Reading the interface of a minibinder, trial by trial

The target was an EF-hand domain-containing protein from Pedobacter, or possibly one domain of it: MKKIIVLILAFTQTIVYAQQKKVKDNFNVQIRLEKGDLNKDGLIDKTVITMDTIDTTVPLRLQIFLLQPNKKFKMVFSSTDVIEPKYVNGVHAKNQIPYFFIENGFLLMNTEKNDVRFEYKFIYKNGTFQLIKVSSVVYDGQNATTETVFDLLTGVRTETTTLLGSAKILKKNTKKMMIRPLPTLQNLRTLGNKLD

The starting design was an 85-residue minibinder: MRLATNEELQKFLEFLLKLKSEGIPFEVTVYLTNDLAKFVVYYVEDGELAEIIVYMSVRWGEKIAKFLRSKGIEVEVIDERIEEE

Folding the sequences together gives this model.
Amino acid sequence: MKKIIVLILAFTQTIVYAQQKKVKDNFNVQIRLEKGDLNKDGLIDKTVITMDTIDTTVPLRLQIFLLQPNKKFKMVFSSTDVIEPKYVNGVHAKNQIPYFFIENGFLLMNTEKNDVRFEYKFIYKNGTFQLIKVSSVVYDGQNATTETVFDLLTGVRTETTTLLGSAKILKKNTKKMMIRPLPTLQNLRTLGNKLD
Amino acid sequence: MRLATNEELQKFLEFLLKLKSEGIPFEVTVYLTNDLAKFVVYYVEDGELAEIIVYMSVRWGEKIAKFLRSKGIEVEVIDERIEEE
């Protein structure tokens, strides 16, 4: 009897201790804040990027909040998987931290990787941020840029090479590629080269 | 801060090349920060000072500054980058 009671008490204390250690949030450093109307309700919403400087990888968290009619913010997105940590395997990742904007009821995400600029356009629908357009731009380092625009709603993907600082088109290719279901902000990084 | 779209970048460069070709005086300054390059252009329009501001990544900013210089446009670079720990 007493040995069983002691085991139960020790087990209870272990559970409480473990739960307290699991409720730790060190995302205390805000590095970006962007405002705008994401759901076209006339209330100004926000995106926030914070980082955890205690973790040696320095992870980054994207949060998105919708302002409600009662003037309280509702968090509708939170993830540490959209933005790469600053350090991967002890090495500075060197990727640009994405810029987020809210424009005309859309969420835009601008990134750069390997000298390629990307813009991702999301619509907030059915509780998710669904990708409806991706564009990318590469500068050849001399006199031309190549832009790829992929409209995921129509499936039309157009690649255009243009003389820099001019309207002169040097090359243009179009193809159709339907991707369903639409990618989301949550799963974007798992898609690899499927958007290329 | 919003980074320029490709369309905005092309229009910006077209405009600077137009100012150059028309002999209109203008100044281009690039501020480099840890995260981005800020292009600030001053020129005179109808007797008034006008300002254009364009943001891009540091890498693209360096390439665009080199492009502008190759077209005979003077570009002043102000490096405001700070070492991070």

The site lay across several strands of the target and their neighbouring loops. The binder's N-terminal loop rested against target Tyr99 and Phe101, while its first helix ran from target Val137 and Glu147 to a loop made of Leu164, Gly165, Ser166 and Ala167. Its second helix faced target Asp115, Arg117 and Tyr139.

All structures and binding effects here came from computation, and none from measurement. In each trial, a script applied one or more substitutions to the best design so far, called the reference, which at first was the starting design.

Carrying A4D in the first trial, the binder was predicted to be essentially unchanged in binding. Ala4, in the N-terminal loop, had hydrogen-bonded through its backbone to target Arg117. Asp4 instead touched and hydrogen-bonded to target Asn110, while binder Leu3 took over the backbone bond to Arg117. Among other shifts, binder Arg2 lost its salt bridge to target Glu103. The loop seemed to have traded contacts of similar worth, and Ala4 stayed.

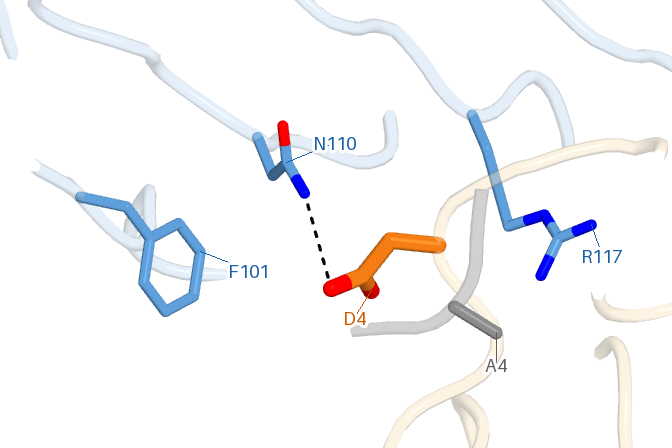
A4D is shown with the old side chain in gray, the new one in orange, and target Phe101, Asn110 and Arg117 in blue. Here and below, any dashes link polar atoms that lie close in one sampled model; the description keeps to bonds found in a majority of the models.

The second trial set W60E against the reference, and predicted binding came out about even. Trp60, on the second helix, had spread over target Arg117, Val137, Val138, Tyr139 and Thr145. The smaller Glu60 reached only Arg117 and Tyr139, but formed a salt bridge with the arginine. That charge pairing may have made up for the lost packing. The reference kept its tryptophan.

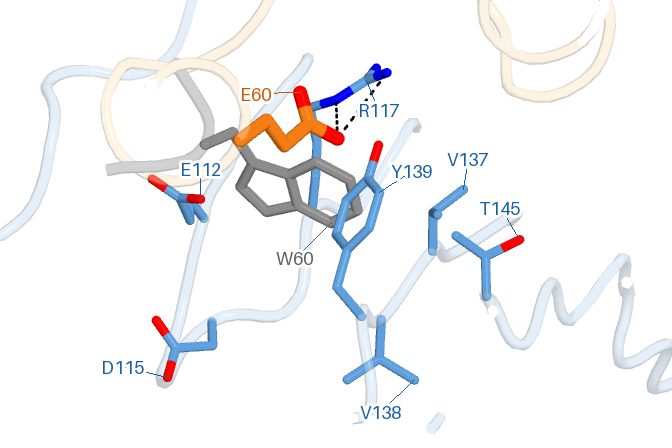
W60E is shown with target residues including Arg117, Val137, Tyr139 and Thr145.

As I read the third trial, L17V with K63E was a predicted loss for binding. Leu17, on the first helix, had rested on target Gly165, whereas the shorter valine made no lasting contact. On the second helix, Glu63 still lay against target Tyr139, but the salt bridge from Lys63 to target Asp115 was gone. Placing one negative charge near another may have hurt, as may the lost leucine contact. The trial could not separate these effects, and both substitutions were dropped.

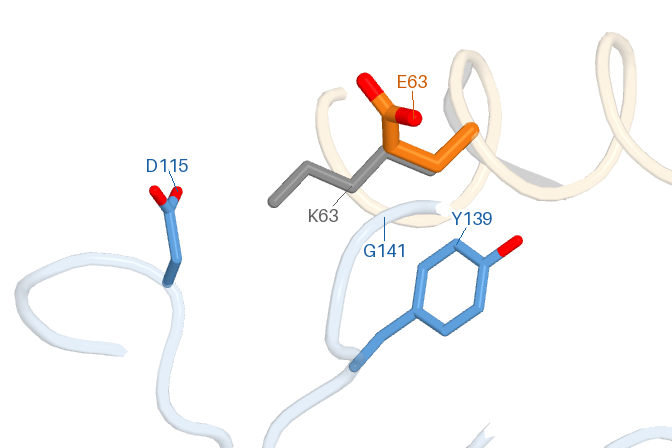
K63E is shown with target Asp115, Tyr139 and Gly141.

With R59G and K63H installed in the fourth trial, the design was expected to bind about as well as the reference. Arg59 and Lys63, both on the second helix, had formed salt bridges with target Asp115. Gly59 only grazed that residue and Glu112, while His63 hydrogen-bonded to Asp115 and stayed against target Tyr139. The salt bridges thus appeared dispensable, as charge pairs often are when water competes for them. Neither substitution was kept.

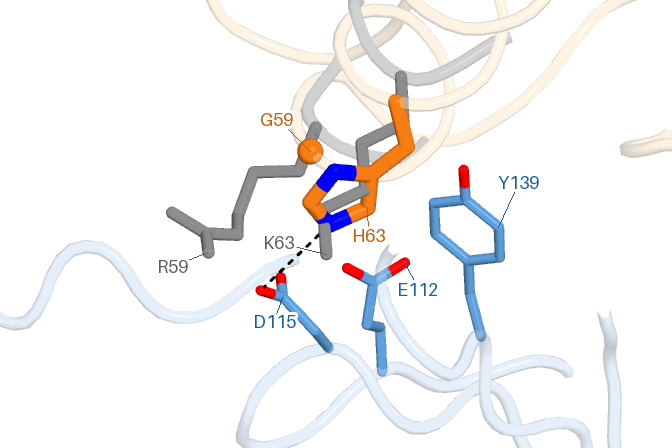
R59G and K63H are shown with target Glu112, Asp115 and Tyr139.

Carrying I64W in the fifth trial, the binder was severely impaired in predicted binding. Ile64, on the second helix, had just brushed target Leu164. Trp64 pressed against target Tyr139 and hydrogen-bonded to it, and new contacts appeared elsewhere too. On the first helix, however, Gln10 lost its hold on target Thr145 and Leu164, and Asn6 no longer packed against target Glu147. The bulky ring may have changed how the helices sat on the site, at a cost that its own contacts could not repay. Ile64 stayed.

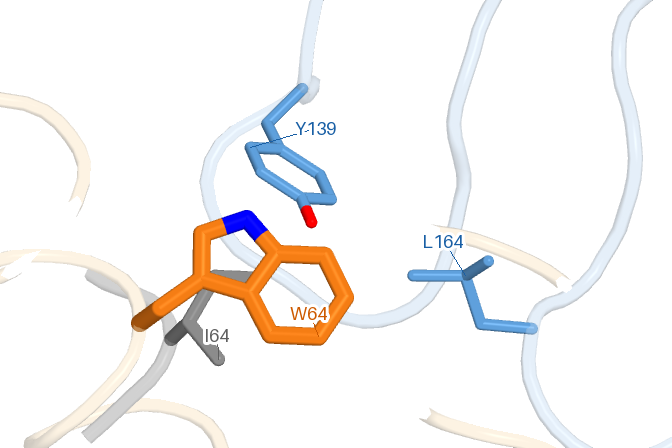
I64W is shown with target Tyr139 and Leu164.

The sixth trial, E14H plus E84K versus the reference, was a tie in computed binding. Glu14, on the first helix, had touched target Gly165 and Ser166 and hydrogen-bonded to the backbone of Ala167. His14 rested on Gly165 and bonded to that residue's backbone instead. Near the binder's C-terminus, Lys84 found no steady partner where Glu84 had paired with target Lys86, which suggested that this outlying salt bridge mattered little. The reference stood.

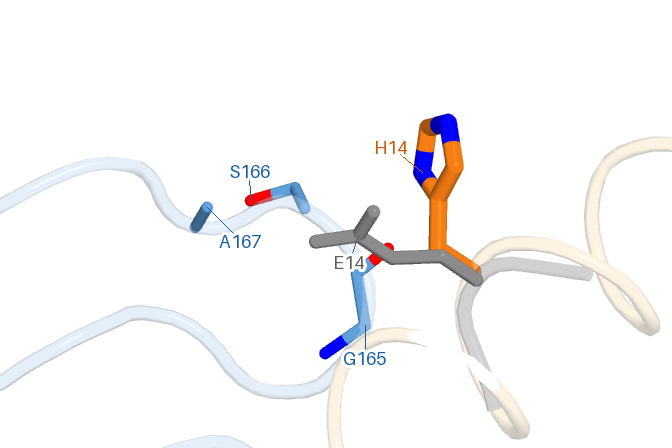
E14H is shown with target Gly165, Ser166 and Ala167.

To my eye, Q10Y in the seventh trial was a non-event for predicted binding. Like the glutamine, Tyr10 hydrogen-bonded to target Thr145 and lay against Leu164. It added packing against Thr145 but gave up the bond to the Gly165 backbone. Nearby, binder Asn6 gained hydrogen bonds to target Arg117 and Glu119, while binder Glu14 lost its bond to target Ala167. Gains and losses apparently balanced, and Gln10 remained.

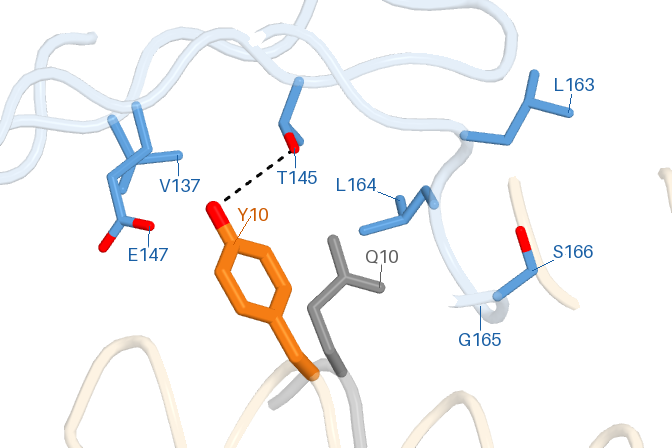
Q10Y is shown with target residues including Thr145, Leu164 and Gly165.

With R2N and L13W installed in the eighth trial, the design was predicted to be a far inferior binder. Arg2, in the N-terminal loop, had lain against target Phe101 and formed a salt bridge with Glu103. Leu13, on the first helix, had packed against target Leu164. The variant could not be placed reliably on the target, so there were no new contacts to interpret. Losing the long, charged arginine and crowding Leu164 with a tryptophan were both plausible causes. The pair was discarded.

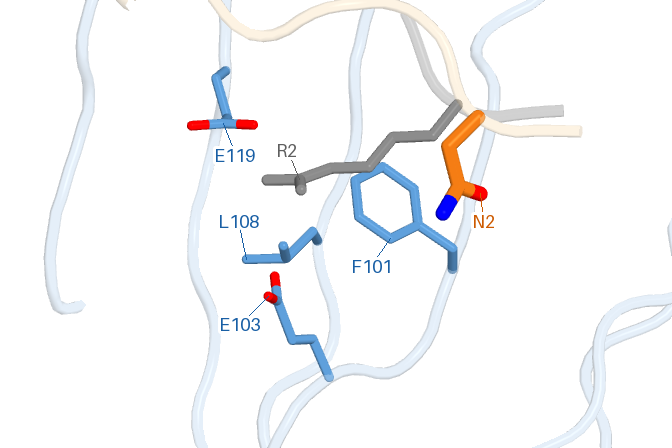
R2N is shown with target Phe101, Glu103, Leu108 and Glu119.

Carrying E14M and K63I in the ninth trial, the binder improved in predicted binding. Met14 gave up the hydrogen bond to target Ala167 but lay along Gly165, Ser166 and Ala167, a run of small residues that a flexible, nonpolar side chain can follow closely. Ile63 lost the salt bridge to target Asp115 and kept the contact with Tyr139, whose ring suits a hydrophobic neighbour.

Elsewhere, binder Leu3, Leu13 and Ile64 gained packing against target Asn110, Gly165 and Leu164, respectively, although binder Gln10 lost its bond to target Thr145. Replacing charges with nonpolar packing may explain the gain, but neither substitution could be credited alone. Both went into the new reference.

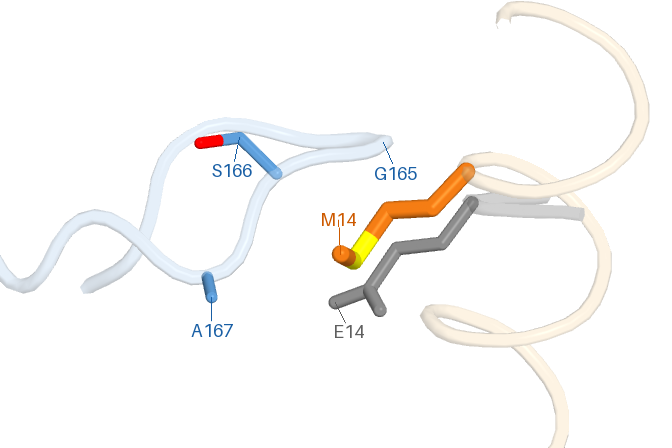
E14M is shown with target Gly165, Ser166 and Ala167.

The tenth trial matched E85Q against this reference, and modelled binding was about level. Glu85, the binder's last residue, had only skimmed target Tyr87, and Gln85 made no persistent contact. There was probably little at stake in removing this charge, and the substitution was not kept.

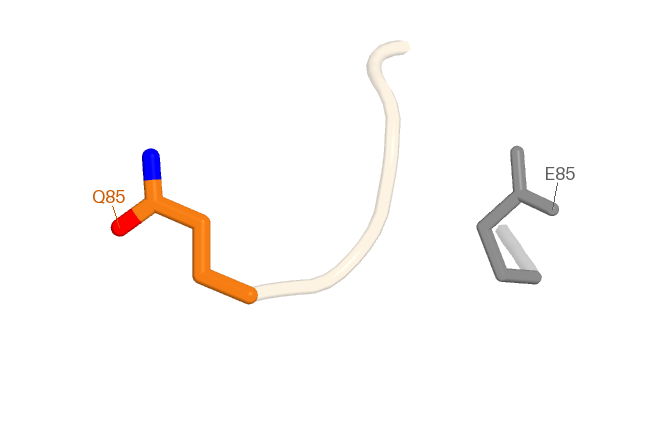
E85Q is shown with the old binder laid onto the new pose and no target residue near enough to draw.

As I saw it, N6H in the eleventh trial was a gain for predicted binding. In the reference, Asn6 on the first helix had touched target Val137 and Glu147 and hydrogen-bonded to the latter. His6 kept that packing, extended it to Thr145, and hydrogen-bonded to target Arg117 and Thr145 instead. Histidine offers a flat ring with nitrogens that can donate or accept hydrogen bonds, which may have suited this partly polar, partly nonpolar patch. Binder Ile64 lost its packing against target Leu164. His6 joined Met14 and Ile63 in the reference.

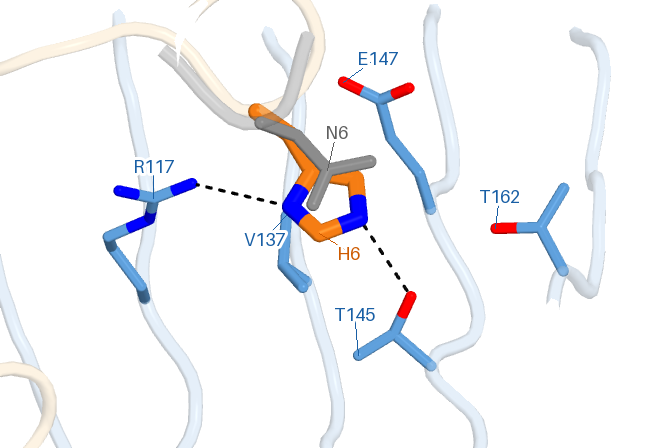
N6H is shown with target Arg117, Val137, Thr145, Glu147 and Thr162.

With K38E and E85Q installed in the twelfth trial, the design was computed to be a roughly equivalent binder. Position 38, on the binder's second strand, had no lasting contact with the target under either charge. Gln85 this time made a backbone hydrogen bond to target Tyr87 that Glu85 had lacked, but a bond at a presumably mobile chain end may be worth little. Neither substitution was carried forward.

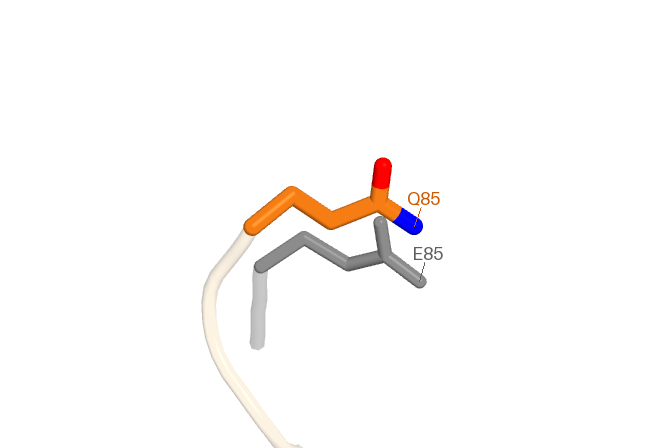
E85Q is shown with no target residue close enough to draw.

Carrying A4L and A65V in the thirteenth trial, the binder showed little change in predicted binding. Leu4 only brushed target Arg117, without the backbone hydrogen bond that Ala4 had made, and binder Asp35 lost its packing and backbone bond with target Tyr99. Position 65, on the second helix, engaged the target as neither alanine nor valine. The contacts did not explain why these losses were tolerated. Both alanines stayed.

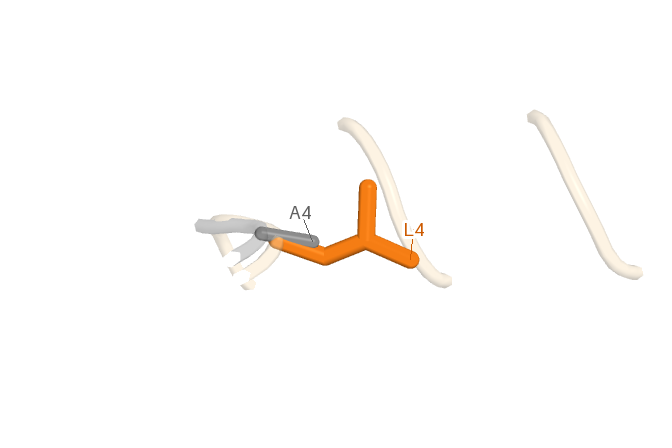
A4L is shown with no target residue within drawing range.

The fourteenth trial, H6Q plus I82V versus the reference, ended in a draw for predicted binding. Gln6 reproduced the histidine's hydrogen bonds to target Arg117 and Thr145 and still lay against Val137 and Glu147, though it no longer packed against Thr145. Binder position 82, in a loop, had no steady contact before or after. This suggested that reaching those hydrogen-bond partners mattered more at position 6 than having a ring. The reference was unchanged.

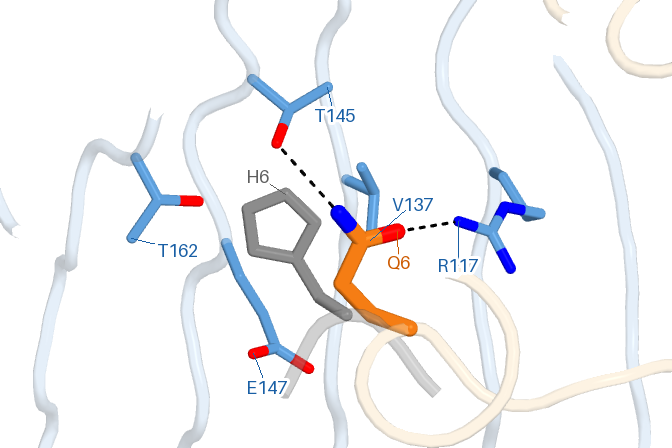
H6Q is shown with target Arg117, Val137, Thr145, Glu147 and Thr162.

By my reading, T5S in the fifteenth trial made no real difference to predicted binding. Threonine and serine at this loop position both made only glancing contact with target Arg117 and Glu119, so the missing methyl group probably had little to do at the interface. Thr5 was retained.

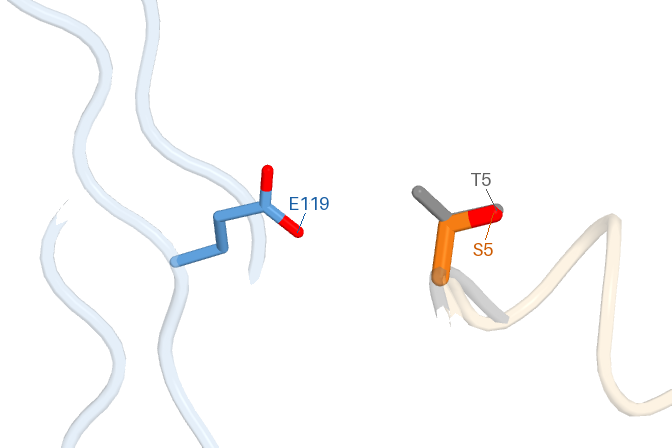
T5S is shown with target Glu119.

The best design overall came from the eleventh trial, carried E14M, K63I and N6H, and was predicted to bind far better than the start, with a confidently modelled interface.

Its sequence was: MRLATHEELQKFLMFLLKLKSEGIPFEVTVYLTNDLAKFVVYYVEDGELAEIIVYMSVRWGEIIAKFLRSKGIEVEVIDERIEEE

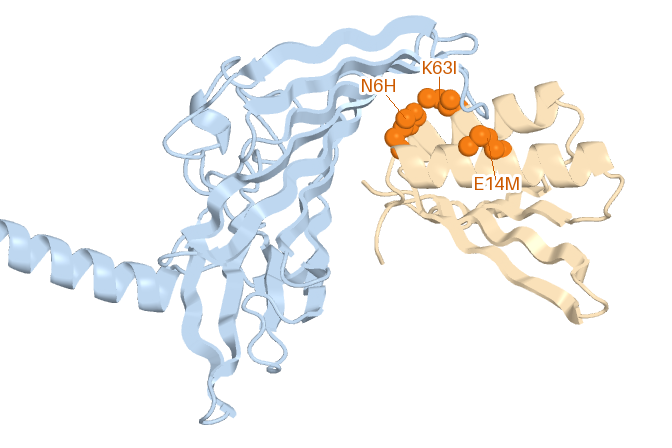
The whole final complex is shown with the target in pale blue, the binder in pale orange, and the side chains that differ from the start as orange spheres.

For this target, the predictions favored a first helix fitted closely to the site. At binder position 6, that meant a polar side chain able to hydrogen-bond to target Arg117 and Thr145, either histidine or, apparently, glutamine. Along the target loop from Leu164 to Ala167, it meant nonpolar packing from binder Leu13, Met14 and Leu17, joined by Phe67 from the second helix. Binder Gln10 added hydrogen bonds to target Thr162 and the nearby backbone, and tyrosine had been tolerated there.

On the second helix, the favored design covered target Tyr139 with Trp60 and Ile63, although glutamate served about as well at position 60 and Ile63 was tested only alongside Met14. In the binder's loops, Arg2 paired with target Glu103 and Glu119, Leu3 and Asp35 lay against target Tyr99, and Asp35 also paired with target Arg32. Salt bridges to target Asp115 and contacts from the binder's tail appeared optional. The predictions argued against tryptophan at position 64, against shortening Leu17 while making position 63 acidic, and against replacing Arg2 with asparagine while putting tryptophan at position 13.